Editing a minibinder against LptE

The target is the LPS-assembly lipoprotein LptE from Hyphomicrobiales, or possibly one domain of it: MLSSKSWTSHTQSLLKLTSITLLGLALTGCGFRPLYGTSDQGSSILKSLAAIDVHAKNDSIGRELEFGLENVLAYDGTDAYQLVMTYERTTRNIVIEQDQEVTRKNLQLTVNFVLRESGTNKALFKSTAFSVVGYNLVDAPFANLMSKRDANKRAVAALYDDIRAQLAIYFQRQQKS

The starting design is a 63-residue minibinder: SKEEMIRMLEQKLRELPEYQAGMKEKRARRKANGEDPDPSDAEDDQMLAKYERKVRAKLKQLQ

This is the structural model for those sequences.
């Protein structure tokens, strides 16, 4: 009369296996690309962009560059290419009150990048992108810290489409023959 | 009032070291995780130092 416990243990294991399988199928279904894009050349360019592994400095700006570019490139982990990025960040005072208080600044972010072939480390393409964003300063240090953090994010975000477009043009030119 | 402004400014000076300690703790945590210093850390320190000087100068004027 006490052997019924062993079959309930097997039922729970089967249910757990079934749940994991169903979740795995759902994840693969969500990640599927079409077999064909709009054209063979367009599909090849998108595939090349998705194969770019982005590397930047391990700070807040570098992580924003990596995360945002991985998103707009549709990074797929195939890692055929490496994109190595450096940046320079400068600020300039735009409005200075008569009491020498700065009330507005411009932030300029300049990104230099090199596209490399992963296996050979050969430099394939080098270029630059830059952005300028403004932010206000008030007589409240926490608000000013937040304003600056937001300006950093906006300056990075303004670069994603330009960098992607330059990379797409490079790959497009490589397909001519 | 003048007295109310003095109390407000004194409170701001008491809060500032706690704020700076929180920033230092975040930087230490990032360093322990192998992260590079953020590019604006020195600017943040300068901004808070300037703010402290402004508050102390205002208090001196009111006293």
């Amino acid at each position: 009369m006490l052997s019924s416990k062993s079959w309930t243990s097997h039922t729970q294991s089967l249910l757990k296996l079934t749940s994991i399988t169903l979740l795995g199928l759902a994840l693969t279904g969500c990640g599927f690309r079409p077999l064909y894009g709009t054209s063979d050349q367009g599909s090849s360019i998108l595939k090349s962009l998705a194969a770019i592994d982005v590397h930047a400095k391990n700070d807040s700006i570098g992580r924003e560059l990596e995360f945002g570019l991985e998103n707009v490139l549709a990074y797929d982990g195939t890692d055929a290419y490496q994109l190595v990025m450096t940046y320079e960040r400068t600020t300039r005072n735009i409005v200075i009150e008569q009491d020498q208080e700065v009330t507005r600044k411009n932030l300029q972010l300049t990104v230099n990048f090199v596209l490399r072939e992963s296996g050979t480390n050969k430099a394939l393409f080098k270029s630059t992108a830059f952005s300028v964003v403004g932010y206000n300063l008030v007589d409240a240090p926490f608000a000013n810290l937040m304003s600056k953090r937001d300006a950093n994010k906006r300056a990075v975000a303004a670069l994603y489409d330009d960098i992607r477009a330059q990379l797409a043009i490079y790959f497009q030119r490589q397909q001519k023959s | 009032s003048k007295e109310e402004m003095i109390r407000m400014l004194e409170q701001k000076l008491r809060e500032l070291p706690e704020y700076q300690a929180g920033m230092k703790e975040k930087r230490a945590r990032r360093k322990a995780n192998g992260e590079d210093p953020d590019p604006s850390d020195a600017e943040d320190d300068q901004m808070l130092a300037k703010y402290e000087r402004k508050v102390r100068a205002k208090l001196k004027q009111l006293q």

The site on the target includes a loop region around Asn58, Asp59 and Ser60, a basic patch with Arg89, Lys148 and Arg149, and a nonpolar patch of Pro141, Phe142 and Leu145. The binder meets it with two helices and their connecting loop. All structures and outcomes here are computed, not measured. Each variant is compared with its parent, the best design so far.

Binder Tyr51, in the second helix, rests against target Pro141. Would Tyr51Glu make a stronger or a weaker candidate for binding?

Prediction: Weaker, it seems, so the parent stays. Glu51 still touches Pro141 but lies near target Asp139. Repulsion and lost nonpolar surface probably outweigh a new salt bridge from binder Lys12 to that aspartate.

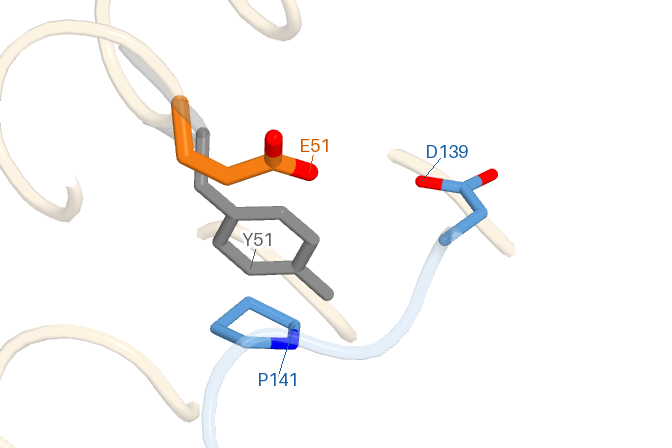
Tyr51Glu beside target Asp139 and Pro141, with the old side chain gray, the new one orange and target residues blue. In every panel, a dashed line is a polar contact in that particular model; a bond that most other predictions lack is treated as absent in the text.

In the binder's second helix, Asp44 pairs with target Lys148 and touches Leu145, while Met47 lies against target Asn144 and Leu145. Do Asp44Trp and Met47Gln together weaken binding?

Prediction: Yes, greatly, and both are dropped. The variant has no reliable bound position. Losing a salt bridge, adding bulk and making a nonpolar contact polar could each contribute.

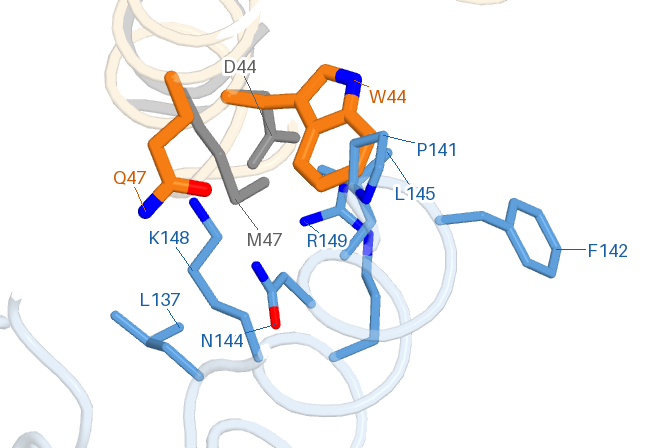
Asp44Trp and Met47Gln laid onto the parent's pose, near target Asn144, Leu145 and Lys148.

Binder Glu43, on the same helix, forms salt bridges with target Arg89 and Lys148, and binder Met47 covers target Asn144 and Leu145. How does Glu43Met with Met47Asp look for binding?

Prediction: Very poor; binding deteriorates sharply, and the parent stays. No convincing complex emerges. The pair removes an acid from basic surroundings and puts one by a leucine, and either could be responsible.

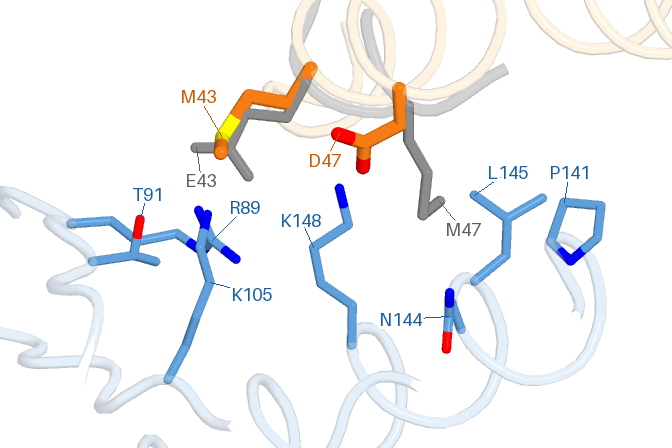
Glu43Met and Met47Asp laid onto the parent's pose, near target Arg89, Leu145 and Lys148.

Binder Pro39, at the start of the second helix, touches target Asp59, Ile61, Tyr87 and Arg89. Is the Pro39Asp variant a stronger binder?

Prediction: Yes, stronger, and it becomes the parent. Asp39 keeps only the Tyr87 contact, while binder Ser40 gains a hydrogen bond to target Lys148 and binder Asp38 now lies near target Asp59. These contacts do not clearly explain the gain, though aspartate often stabilizes the start of a helix.

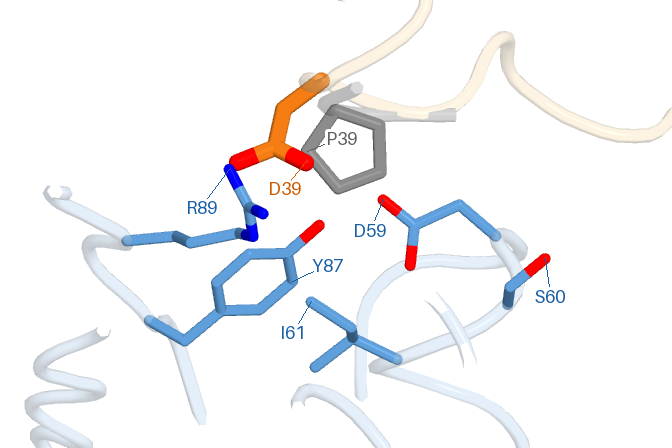
Pro39Asp with target Asp59, Ile61, Tyr87 and Arg89.

Binder Asp38, in the loop, hydrogen-bonds to the backbone and side chain of target Ser60, despite the like charge of Asp59 next door. How does Asp38Ser compare with the parent in affinity?

Prediction: It falls far short and is discarded. The binder cannot be placed with confidence. Serine is probably too short to replace the carboxylate's hydrogen bonds.

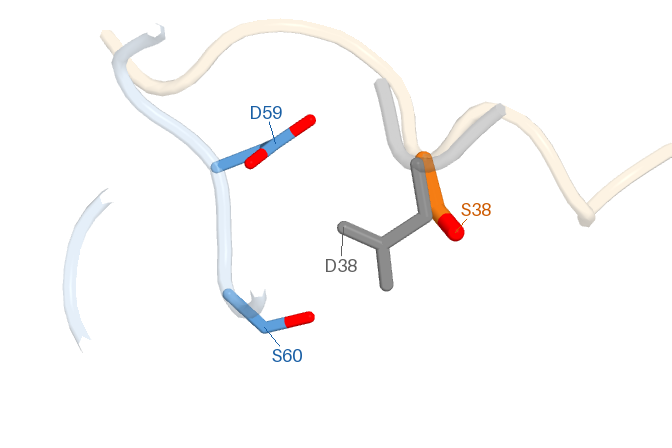
Asp38Ser with target Asp59 and Ser60.

Asp38Arg replaces the same partner of target Ser60 with a long, positive side chain. Would this be a stronger or a weaker candidate?

Prediction: Much weaker, it seems, so Asp38 stays. Again no dependable pose appears. Arginine could complement target Asp59, but its side chain cannot accept hydrogen bonds from Ser60, which likely matters more.

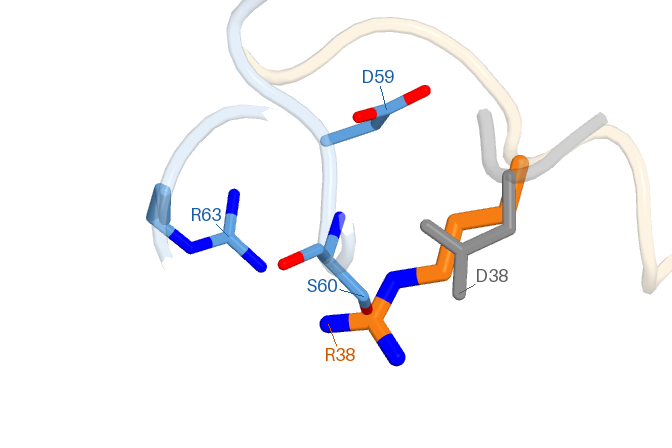
Asp38Arg laid onto the parent's pose, near target Asp59, Ser60 and Arg63.

Binder Glu35, in the loop, touches target Asn58 and forms a salt bridge with target Arg63. Does Glu35Gln make this a weaker binder?

Prediction: Not weaker, just about equivalent, and the parent is kept. Gln35 lies against both residues without the salt bridge, and binder Ser40 loses its hydrogen bond to target Lys148. The charge at position 35 appears dispensable.

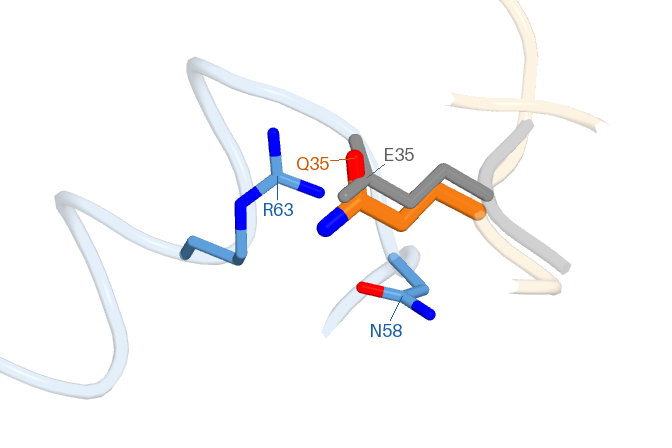
Glu35Gln with target Asn58 and Arg63.

Near Glu35 and its target partners Asn58 and Arg63, binder Pro37 only grazes target Lys57 and Asp59. How does Glu35Tyr with Pro37Glu look for binding?

Prediction: Unremarkable, with binding essentially unchanged; neither edit is kept. Tyr35 leans on Arg63, and Glu37 remains peripheral. Binder Asp38 gains packing against target Ser60, while binder Ser40 loses its bond to target Lys148. Both edited positions seem tolerant.

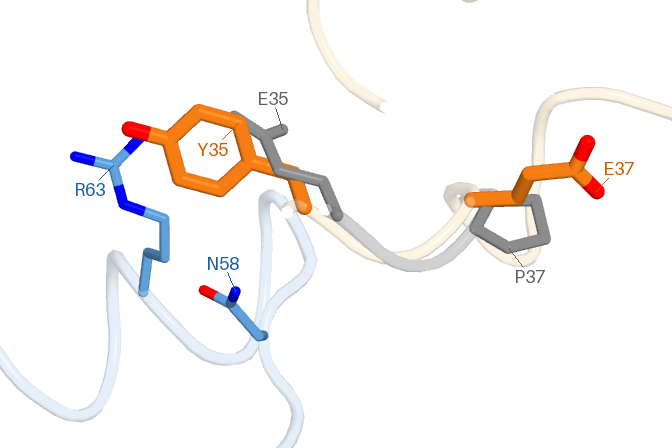
Glu35Tyr and Pro37Glu with target Asn58 and Arg63.

Tyr51Asn swaps the binder ring resting on target Pro141 for a small, neutral amide. Is this variant a stronger binder?

Prediction: No, it is far weaker and is set aside. No trustworthy bound arrangement is found. Since glutamate also does poorly here, the shared problem may be polarity beside Pro141 more than charge.

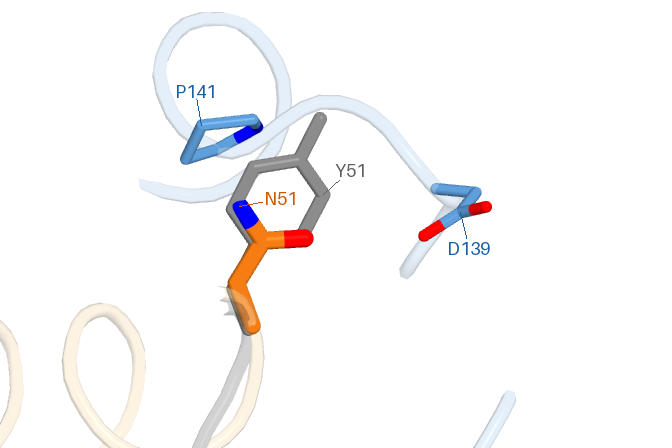
Tyr51Asn laid onto the parent's pose, near target Asp139 and Pro141.

Binder Arg30, in the first helix, sits near another positive residue, target Arg63. How does Arg30Trp compare with the parent in affinity?

Prediction: It falls short, so Arg30 stays. Trp30 removes the like-charge pairing but finds no steady target contact. The contacts leave the decline unexplained.

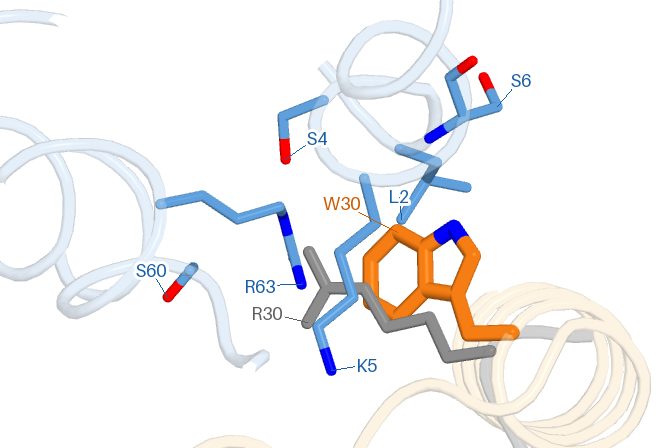
Arg30Trp with target residues including Ser60 and Arg63.

Arg30Lys and Asp38Glu preserve the binder's charges beside target Arg63 and Ser60, respectively. Would the pair make a stronger or a weaker candidate?

Prediction: Neither; it seems equivalent, and the parent stays. Lys30 remains near Arg63, Glu38 keeps the hydrogen bonds to Ser60, and binder Glu43 gains a salt bridge to target Lys105. This suggests that a carboxylate of either length serves at position 38.

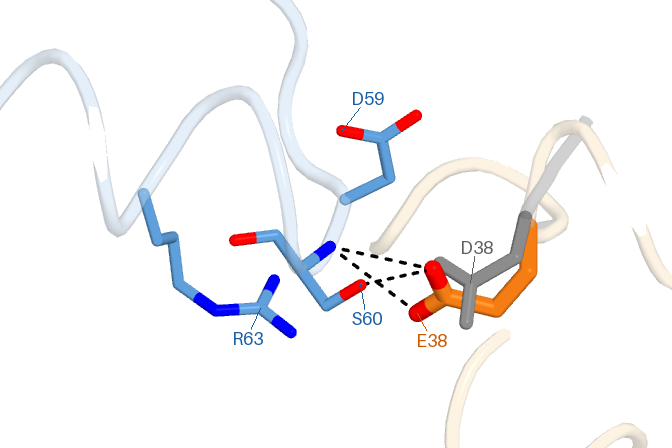
Asp38Glu with target Asp59, Ser60 and Arg63.

Binder Tyr19, in the first helix, lies against target Phe142. Does removing its hydroxyl through Tyr19Phe weaken binding?

Prediction: Not weaker; stronger, in fact, and this is the new parent. Phe19 reaches target Pro141, Phe142 and Leu145. Binder Met23 also meets Leu145, while binder Met47 leaves target Asn144. A wholly nonpolar side chain probably suits this patch better.

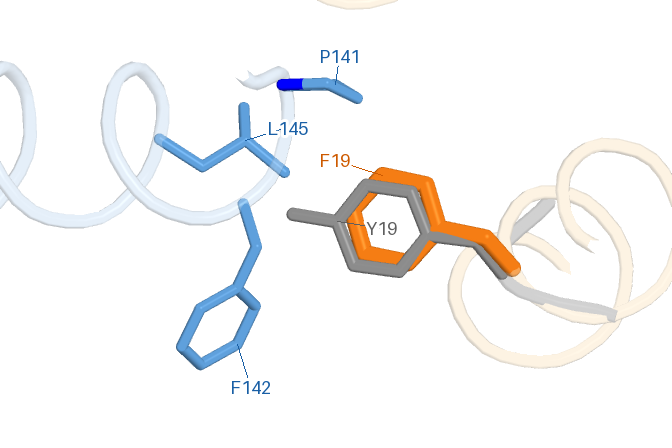
Tyr19Phe with target Pro141, Phe142 and Leu145.

In the second helix, binder Ser40 touches and hydrogen-bonds to target Lys148, and binder Met47 now contacts target Pro141 and Leu145. How does Ser40Asp with Met47Tyr look for binding?

Prediction: Promising; binding improves, and both edits are carried forward. Asp40 forms salt bridges with target Arg89 and Lys148 and a hydrogen bond with Asn152. Tyr47 keeps methionine's contacts and hydrogen-bonds to target Asn144. Among other shifts, binder Asp44 pairs with target Arg149, and binder Lys54 loses its bridge to target Asp139. Both edits plausibly add complementary chemistry, but their shares cannot be separated.

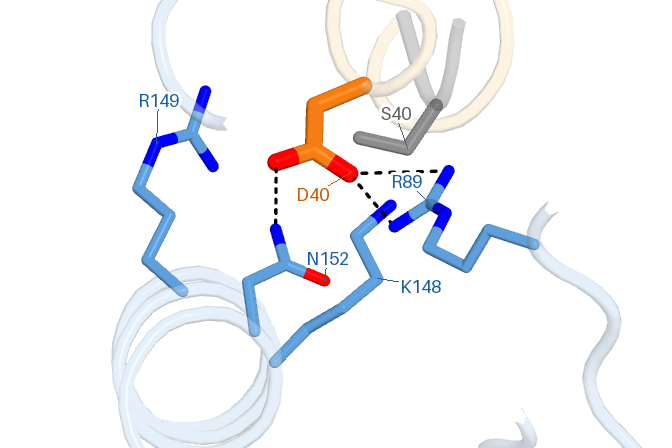
Ser40Asp with target Arg89, Lys148, Arg149 and Asn152.

Asp40Tyr removes the binder acid that engages target Arg89, Lys148 and Asn152, and Tyr47Phe removes the hydroxyl bonded to target Asn144. Is the combined variant a stronger binder?

Prediction: No, it is weaker, and the parent stays. Tyr40 lies against target Ile61, Arg89 and Arg149, and Phe47 against target Pro141, Asn144 and Leu145. Packing apparently fails to replace the lost polar interactions, though either edit could dominate.

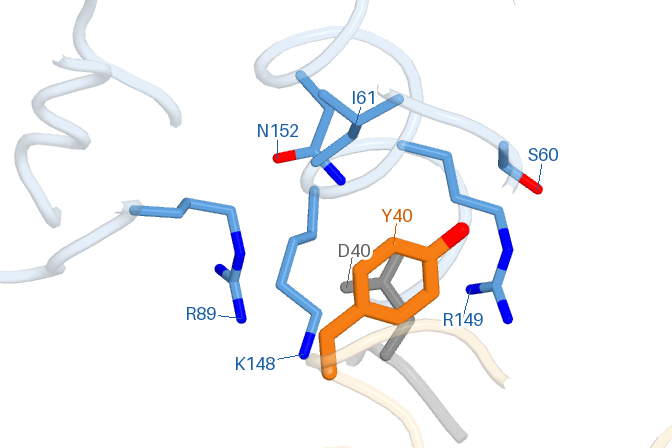
Asp40Tyr with target Ile61, Arg89, Lys148, Arg149 and Asn152.

Binder Phe19 contacts target Phe142 and Leu145, while binder Glu35 pairs with target Arg63. How does Phe19Ala with Glu35Met compare with the parent in affinity?

Prediction: It matches the parent closely and is not adopted. Ala19 still touches Phe142, and Met35 meets target Asp59 and Arg63. Binder Lys12 and Leu16 gain contacts with target Asp139 and Pro141, respectively, perhaps offsetting losses that include a hydrogen bond from binder Asp36 to target Asn58.

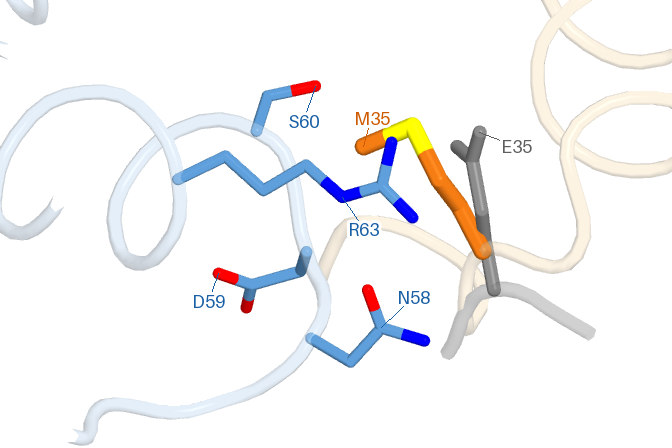
Glu35Met with target Asn58, Asp59, Ser60 and Arg63.

Binder Phe19 covers target Phe142 and Leu145, and binder Tyr51 covers target Pro141. Would Phe19Ile with Tyr51Val be a stronger or a weaker candidate?

Prediction: Stronger, it seems, and it becomes the parent. Ile19 retains Phe142, Val51 only brushes Pro141, and binder Lys12 and Leu16 now settle against that proline. Smaller nonpolar side chains may let the first helix fit more closely, though neither edit is tested alone.

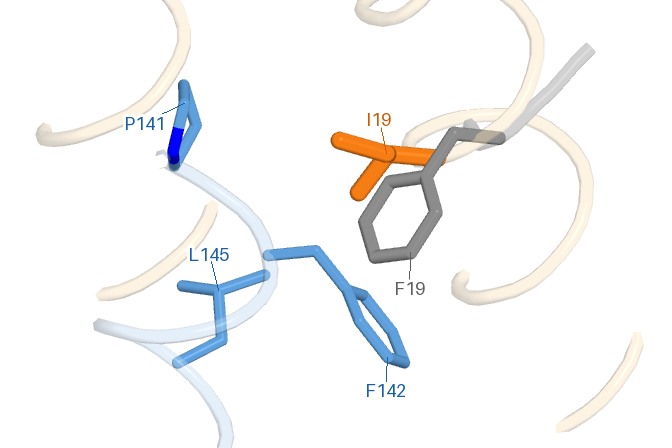
Phe19Ile with target Pro141, Phe142 and Leu145.

Binder Asp38 still bonds to the backbone and side chain of target Ser60, beside Asp59. Does Asp38His make this a weaker binder?

Prediction: Yes, weaker, so Asp38 stays. His38 touches both residues and keeps the backbone hydrogen bond but loses the one to the serine side chain. That loss likely outweighs a new salt bridge between binder Asp39 and target Arg89.

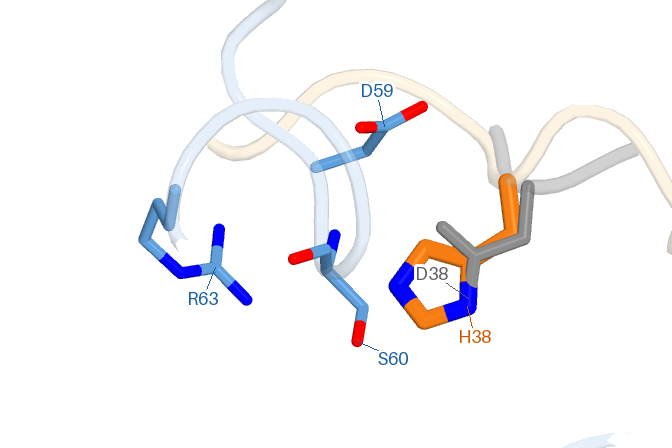
Asp38His with target Asp59, Ser60 and Arg63.

Binder Asp40 and Glu43 both pair with target Arg89 and Lys148. How does Asp40Lys with Glu43Pro look for binding?

Prediction: Very poor; binding deteriorates greatly, and both edits are dropped. The variant finds no credible pose. Lysine probably repels the basic patch, and proline removes another acid and may distort the helix.

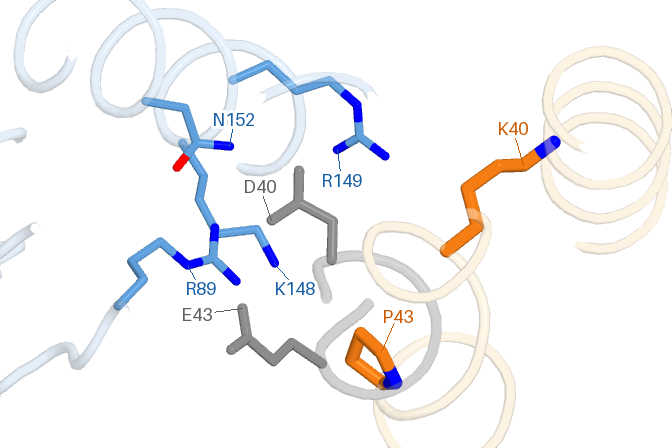
Asp40Lys and Glu43Pro laid onto the parent's pose, near target Arg89, Lys148, Arg149 and Asn152.

The best design overall, predicted to bind far better than the start and with a confidently modelled interface, is: SKEEMIRMLEQKLRELPEIQAGMKEKRARRKANGEDPDDDDAEDDQYLAKVERKVRAKLKQLQ

Relative to the start, it carries Tyr19Ile, Pro39Asp, Ser40Asp, Met47Tyr and Tyr51Val.

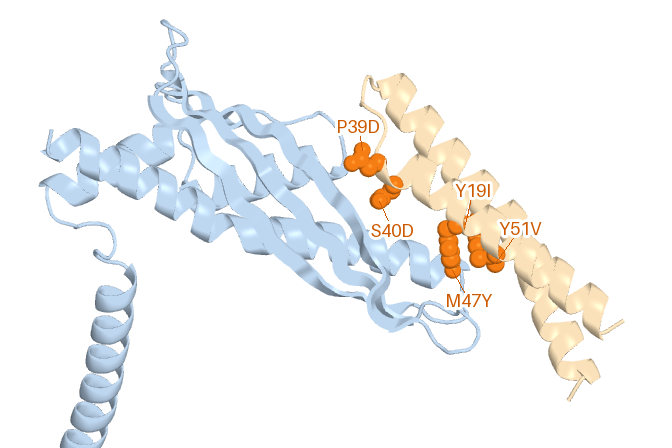
The final complex, with the target pale blue, the binder pale orange and side chains that differ from the start as orange spheres.

The predictions favor an acidic face on the binder's second helix, with Asp40, Glu43 and Asp44 meeting the target's Arg89, Lys148 and Arg149, and Asp39 starting the helix. In the binder loop, they favor a carboxylate at position 38 for target Ser60, even with Asp59 adjacent. Binder Asp36 adds bonds to the backbone of target Asn58, though it is never edited, while positions 35 and 37 appear tolerant.

Around target Pro141, Phe142 and Leu145, the predictions favor largely nonpolar coverage, supplied by binder Leu16, Ile19, Met23, Tyr47 and Leu48, with Tyr47 also bonding to target Asn144. Binder positions 19 and 51 need not be aromatic. The predictions argue against glutamate or asparagine at 51, serine, arginine or histidine at 38, and tryptophan at 30. On the evidence of paired edits only, they also discourage giving up the acids at 40, 43 and 44 or placing aspartate or glutamine at 47.